# A minibinder against a bacterial DUF493 domain

The target is a DUF493 domain-containing protein from an unclassified bacterium.

Target sequence: MTMAASKNQKPTIEYPCPWAFKVIGREEAAVCRAIDQCLADCLADGADGAGGGAERGARITVGRTSSGGKYVSVNLELRVDSEQERNALFQALANRPEVRIVI

The site spans several strands, the adjoining loops, part of a helix and the N-terminal tail. The binder is a helical protein of 83 residues.

Starting binder: PNFSDDEAIELFAILRIKNGLSQENYYFMGLIADEILAKAKDKKEFIKEMRKRLKEVFGLEPSDEELYVMYGVFKFLYDSANQ

Predicted complex (target, then binder):
């Protein structure tokens, strides 16, 4: 069954805004490192790279392990400055082999 | 079927491809799921309310299996935020 979103059903997002990504993967440390890399890749414009996430107020918090022990959740909260920036982060996270799901 | 959260996590990618929705829409689906989970006393109530809200907000009509997968993933994320 093909689904389509109804027009006028979703709110308009104004930027800059706070945003939360919920990231699920198999290993906590690997997921956290993947998130750090994505922040550096997508938000940094300078040679040092690592400041982009900090400038956006990025907070990474570890959630819980799934019932069978196979997965862990990790939350990333930060300010996003545009739809393009948010989508770039989403795509970078989704492309990481360490990441099973990002929402 | 009654999916564990491990099974639901493994199946969720199929759900995302089939629905074709943006990350933004899945974010809002998660907020709706959180609202329902805060009030629902069991899985059956979640399924009933989630089906209703997805149609109202997104015009979606997910199958029972898709809703069970959604329950597993969103419940896991909900419990992670409230531990």
């Amino acid at each position: 069954m093909t689904m389509a979103a109804s027009k006028n059903q979703k709110p308009t997002i104004e930027y800059p805004c706070p945003w939360a990504f919920k990231v699920i993967g198999r290993e906590e440390a690997a997921v956290c490192r993947a998130i750090d890399q994505c922040l550096a890749d997508c938000l940094a414009d300078g040679a040092d790279g690592a400041g982009g996430g900090a400038e956006r107020g990025a907070r990474i918090t570890v959630g819980r392990t799934s019932s069978g022990g196979k997965y862990v959740s990790v939350n990333l909260e930060l300010r996003v400055d545009s739809e393009q920036e948010r989508n770039a982060l989403f795509q970078a996270l989704a492309n990481r082999p360490e990441v099973r799901i990002v929402i | 079927p009654n999916f564990s959260d491990d099974e639901a996590i493994e199946l969720f990618a199929i759900l995302r491809i089939k629905n074709g929705l943006s990350q933004e829409n899945y974010y809002f689906m998660g907020l709706i799921a959180d609202e329902i989970l805060a009030k629902a006393k069991d899985k059956k109530e979640f399924i009933k309310e989630m089906r209703k809200r997805l149609k109202e907000v997104f015009g979606l009509e997910p199958s029972d299996e898709e809703l069970y997968v959604m329950y597993g993933v969103f419940k896991f994320l909900y419990d992670s935020a409230n531990q």

Every structure and binding outcome here comes from computation rather than experiment. Each mutant is built on the running best and compared with it.

## 1. S4A/F12I

The predicted effect of S4A/F12I on binding is strongly unfavorable. Binder F12, in helix 1, lies against target I101 and I103, whereas isoleucine reaches only I101. Binder I9 also loses target I101, though contacts form elsewhere. Loop position 4 only grazes target S67 before and after, so the lost aromatic coverage is the likelier cause.

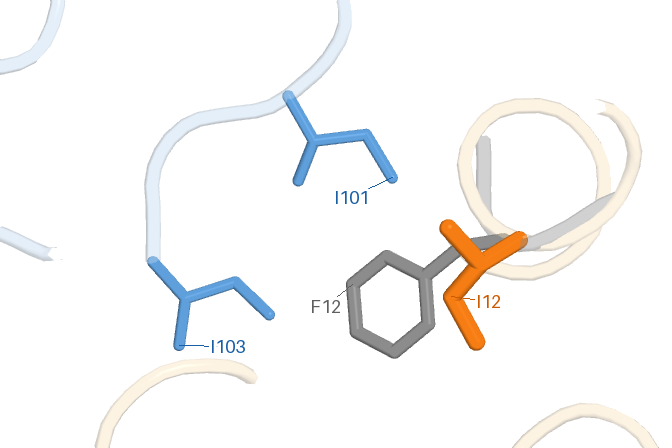
F12I beside target I101 and I103, with the old side chain gray, the new one orange and target residues blue. These views use one predicted model apiece and draw its polar contacts as dashes; the text follows the consensus of the predictions, so the two can differ.

## 2. S4Y/F76I

S4Y/F76I is computed to bind far more weakly, with no reliable placement on the target. Binder F76, in helix 4, normally nestles among target I24, R64, T65, S66 and S73. Branched isoleucine may be a poor substitute for its flat ring, though the bulky tyrosine at position 4 could also interfere.

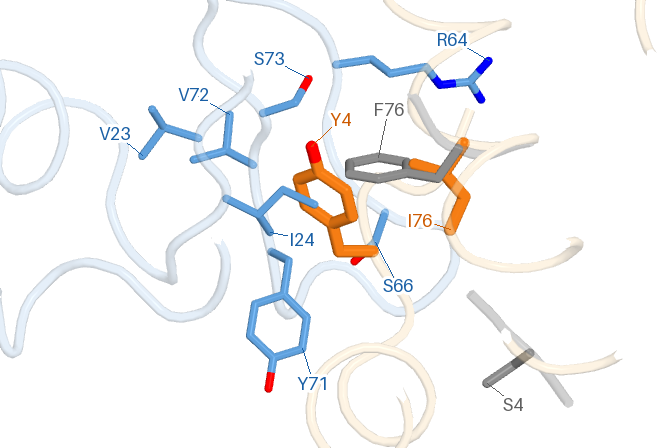
S4Y/F76I laid onto the earlier pose, with target V23, I24, R64, S66, Y71, V72 and S73.

## 3. F12Q/F76K

Between the running best and F12Q/F76K, the prediction favors the running best by a wide margin. The mutant's binding geometry is uncertain. Polar glutamine replaces the ring covering target I101 and I103, and lysine brings positive charge to a position beside target R64. Either could be costly.

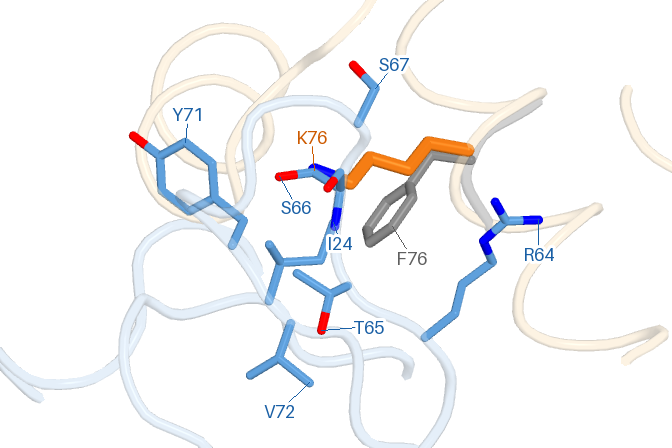
F76K laid onto the earlier pose, with target I24, R64, T65, S66, S67, Y71 and V72.

## 4. E10P/N25K

E10P/N25K is predicted to be a worse binder. Proline still touches target Y71 but loses the glutamate's hydrogen bond to it, and may strain helix 1. In helix 2, lysine replaces an asparagine that merely brushed target K10, bringing like charges together. Both changes plausibly contribute.

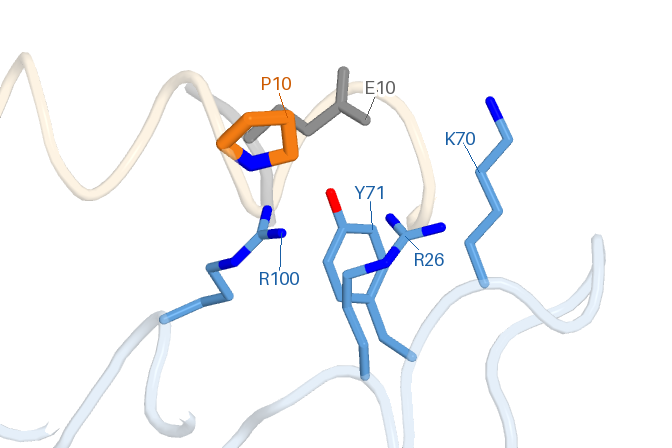
E10P with target R26, K70, Y71 and R100.

## 5. D5E/L77V

With D5E/L77V, the modelled strength of binding grows. Binder D5 hydrogen-bonded to both the side chain and backbone of target S67. The longer glutamate keeps the backbone bond and reaches target R64 for a salt bridge. In helix 4, valine retains the leucine's contacts with target K22 and I24.

Elsewhere, binder V57 gains a backbone hydrogen bond with target Q9, while binder S80 loses its bond to target S73. The salt bridge is an appealing explanation, but neither mutation is tested alone. Both carry forward into the new running best.

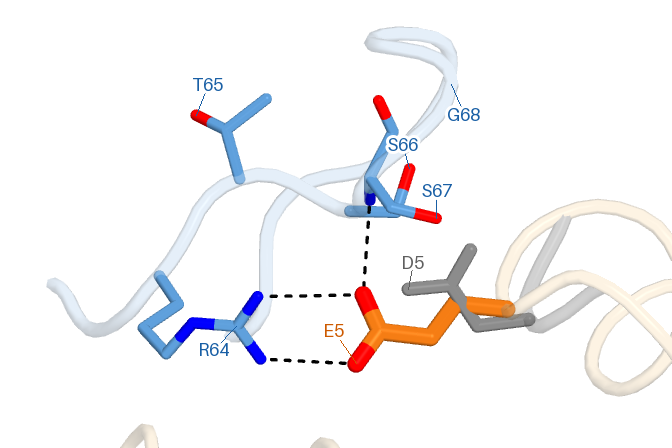
D5E with target R64, T65, S66, S67 and G68.

## 6. I14K/A81E

I14K/A81E diminishes predicted binding. Near the end of helix 4, glutamate forms a salt bridge with target K22, which alanine hardly reached. Position 14 has no lasting target contact with either side chain. The binder's V57 and L60 lose their hold on the target's tail, and lysine may disturb the binder's own packing, but the cause is unclear.

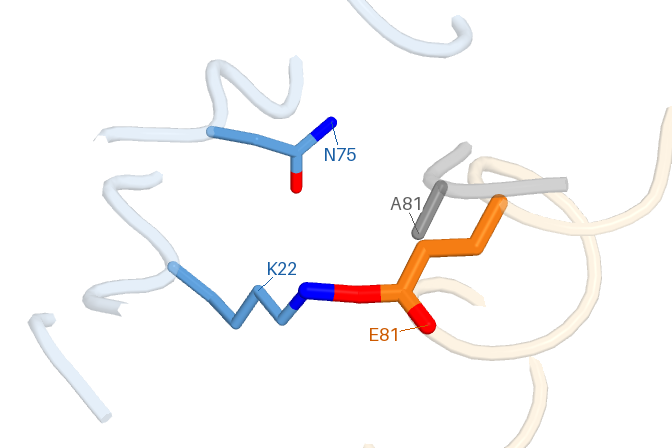
A81E with target K22 and N75.

## 7. F28N/V57R

The computed call on F28N/V57R is unfavorable. Binder F28, in helix 2, rests on target K10, P11 and I13, a stretch the small, polar asparagine only skims. Arginine in helix 3 loses the backbone bond that V57 made with target Q9. Both mutations appear to loosen the grip on the tail, and binder F12 and R16 also lose packing.

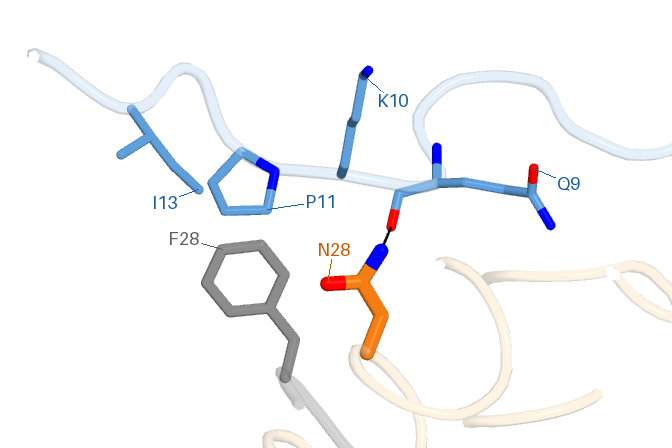
F28N with target Q9, K10, P11 and I13.

## 8. N25H/F76Q

Computation gives N25H/F76Q much weaker binding and no dependable docked structure. Binder N25 had only glancing contact with target N8 and K10, while F76 was surrounded by target I24, R64, T65, S66, V72 and S73. Swapping that ring for a flexible amide is the likelier problem, consistent with the isoleucine and lysine mutants.

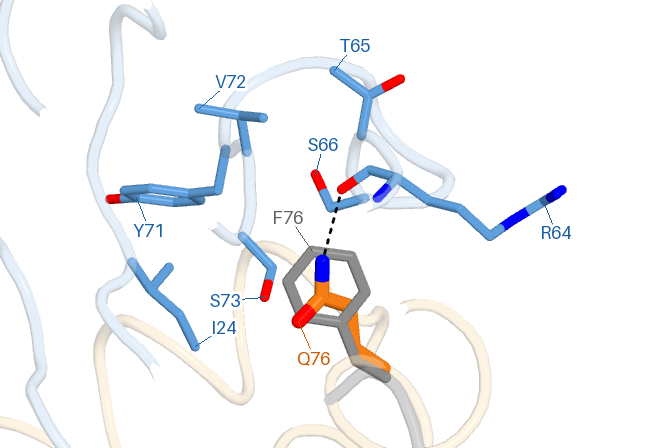
F76Q with target I24, R64, T65, S66, Y71, V72 and S73.

## 9. V57P/E66Q

Of the running best and V57P/E66Q, the better predicted binder is the running best. Proline, which has no backbone NH and fits poorly in helices, loses the bond to target Q9. In helix 4, glutamine gives up the glutamate's packing and hydrogen bond at target M1. Binder L60 also leaves target M3, again suggesting a looser tail.

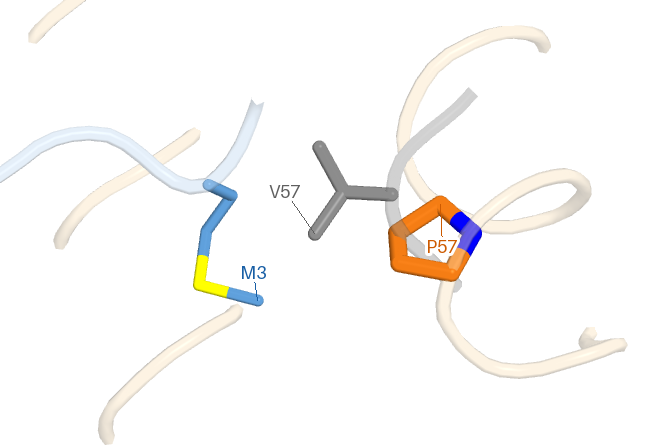
V57P with target M3.

## 10. L15E/N25I

L15E/N25I is expected to be a better binder, although the contacts do not explain why. Position 15, in helix 1, makes no sustained target contact before or after, and I25 only brushes target K10. Binder D6 even loses its backbone bonds to target G68 and K70. Isoleucine suits a helix better than asparagine does, so the benefit could lie within the binder. Both mutations join the running best.

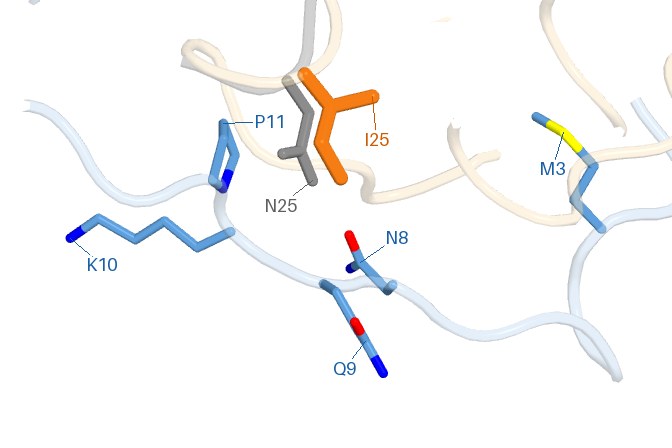
N25I with target M3, N8, Q9, K10 and P11.

## 11. D79E/A81E

For D79E/A81E, modelled binding holds at about the same strength. Both positions in helix 4 go from marginal contact to salt bridges, E79 with target R64 and E81 with target K22. However, binder E81 also approaches the like charge of target E77, and binder E5 already pairs with R64. Repulsion and the cost of shedding water may offset the gains. The running best stands.

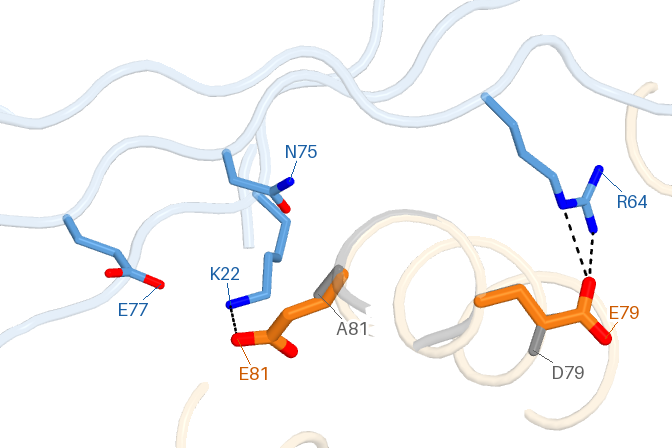
D79E/A81E with target K22, R64, N75 and E77.

## 12. D6F/I25L

D6F/I25L sharply diminishes predicted binding. Binder D6, in helix 1, hydrogen-bonds to target S66 and sits against G68, K70 and Y71. Phenylalanine still touches the last two but cannot make the bond, suggesting that this loop prefers a small polar partner. Leucine loses the faint contact with target K10 and may share the blame.

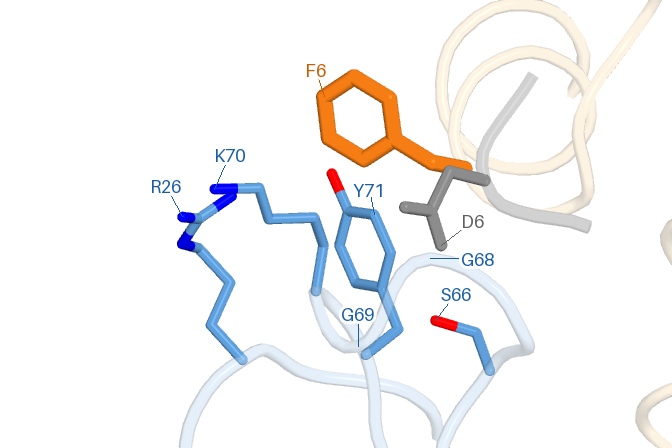
D6F with target R26, S66, G68, G69, K70 and Y71.

## 13. E10N/Y26F

The modelled effect of E10N/Y26F is strongly unfavorable. In the running best, binder E10 hydrogen-bonds to target Y71 and forms a salt bridge with target R100. Shorter, neutral asparagine manages only a hydrogen bond to R100. Removing the hydroxyl of binder Y26 ends its slight contact with target M1 and I103. Position 10 shows the more obvious loss.

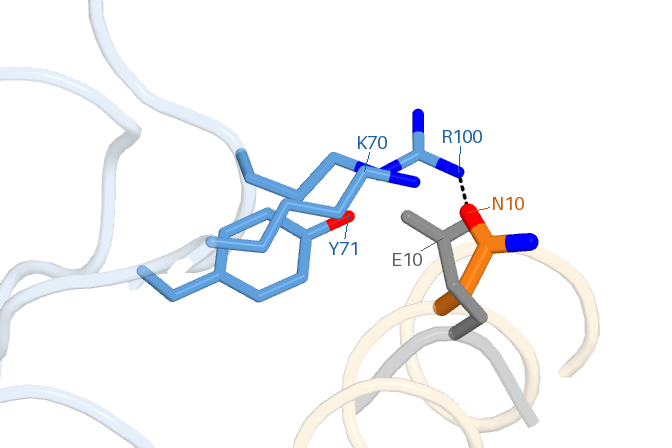
E10N with target K70, Y71 and R100.

## 14. I9L/E10D

I9L/E10D is computed to bind more weakly. Leucine keeps the isoleucine's hydrophobic partners, target I24, Y71 and I101. Aspartate preserves the bond to Y71, but its salt bridge goes to target K70 instead of R100. Reach may therefore matter alongside charge, although leucine's different shape could also contribute.

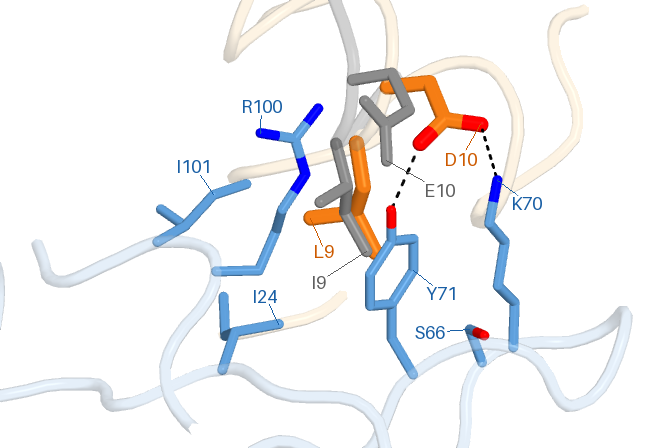
I9L/E10D with target I24, S66, K70, Y71, R100 and I101.

## 15. M29L/F76Y

Against M29L/F76Y, the running best remains the better predicted binder. Tyrosine keeps most of the phenylalanine's packing and adds hydrogen bonds to the backbone of target R64 and S73, but loses V72. Leucine in helix 2 drops a faint contact with target M3, and binder E24 loses its salt bridge to target R86. The ring seems to preserve the pose, though the hydroxyl may not repay its burial.

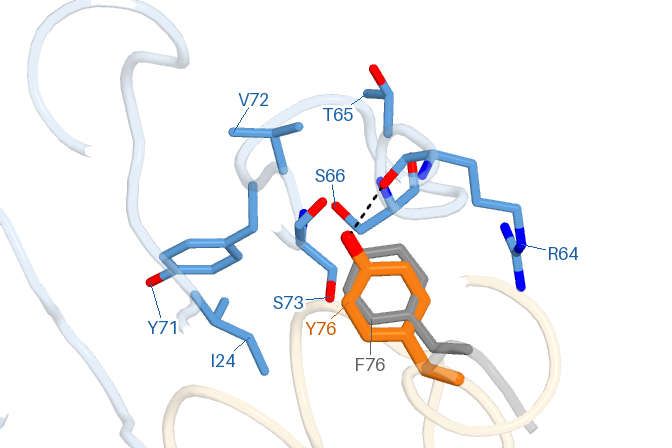
F76Y with target I24, R64, T65, S66, Y71, V72 and S73.

## 16. Y27S/P62F

Y27S/P62F is predicted to be roughly neutral. Binder Y27, in helix 2, leans on target W19, while serine touches target F90 in a shifted pose. Phenylalanine at loop position 62 loses the proline's contact with target M1. The shift may compensate for these losses, and neither mutation is kept.

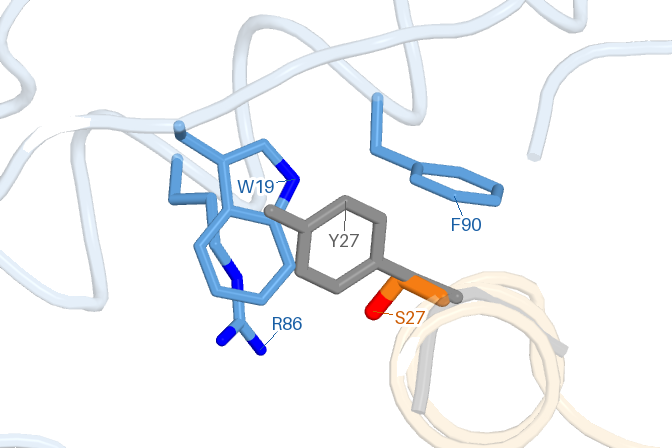
Y27S with target W19, R86 and F90, the old binder laid onto the new pose.

## 17. L21H/I25S

With L21H/I25S, the computed strength of binding shrinks. Binder L21, in the loop after helix 1, makes a hydrophobic contact with target M3 that histidine does not maintain. Serine no longer brushes target K10, and binder N19 loses its packing on target M1. The more polar side chains may hold the tail less well or destabilize the binder locally.

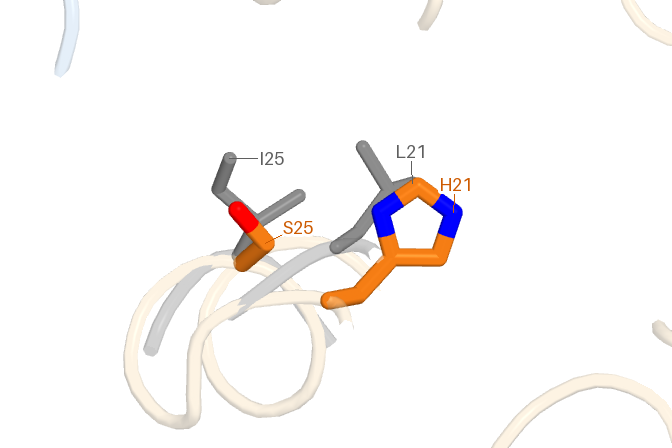
L21H/I25S, with the old binder laid onto the new pose and no target residue close enough to draw.

## 18. N19S/E66P

N19S/E66P leaves predicted binding essentially preserved. Binder N19 and E66 each touched target M1 and hydrogen-bonded to its backbone. Serine only grazes target M3, and proline has no persistent target contact. The bonds to M1 thus appear dispensable, which points toward V57P as the costlier change in mutant 9. The running best is unchanged.

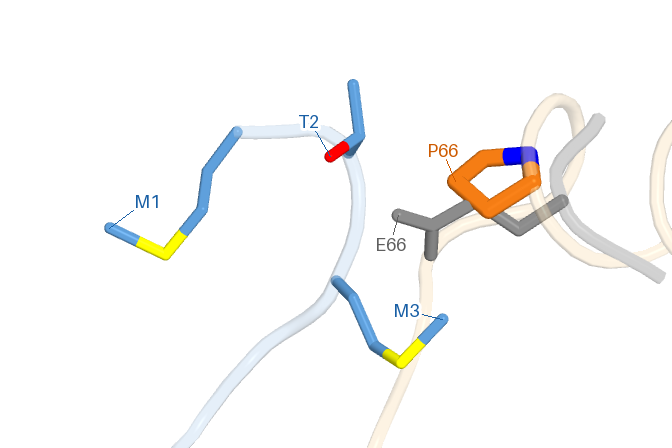
E66P with target M1, T2 and M3.

## The resulting design

The best design overall is mutant 10, carrying D5E/L15E/N25I/L77V. It has a confidently modelled interface and is predicted to bind far better than the start.

Final binder: PNFSEDEAIELFAIERIKNGLSQEIYYFMGLIADEILAKAKDKKEFIKEMRKRLKEVFGLEPSDEELYVMYGVFKFVYDSANQ

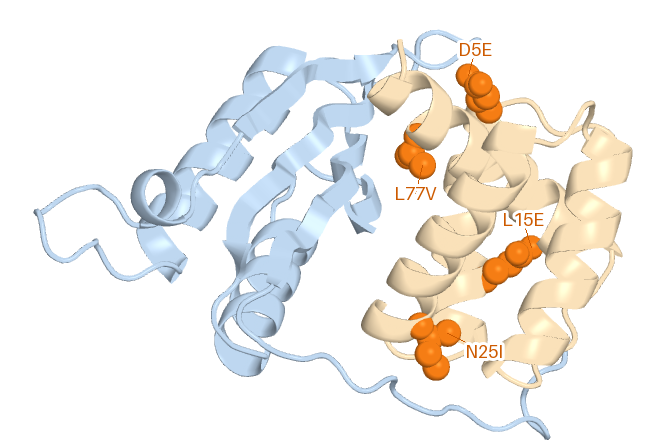
The whole final complex, with the target pale blue, the binder pale orange and side chains that differ from the start as orange spheres.

## What this target wants

The predictions favor a hydrophobic center built from binder F76 between target I24 and the R64–S66 segment, F12 over target I101 and I103, and I9 beside target Y71. Binder F28 covers target P11 and I13. Every mutant replacing one of these fares worse, although each also carries a second mutation.

Around that center, the models favor acids of suitable length on helix 1: glutamate at 5 for target R64, aspartate at 6 for target S66, and glutamate at 10 for target Y71 and R100. They also support keeping binder L21 and V57 near the target's tail, and retaining E15, I25 and V77, whose individual contributions are unresolved.

The changes to avoid, by these predictions, are nonaromatic residues at binder positions 12 and 76, a bulky hydrophobe at 6, and a shorter or uncharged side chain at 10. Extra salt bridges from positions 79 and 81 bring no computed gain, and the contacts with target W19 and M1 appear open to redesign.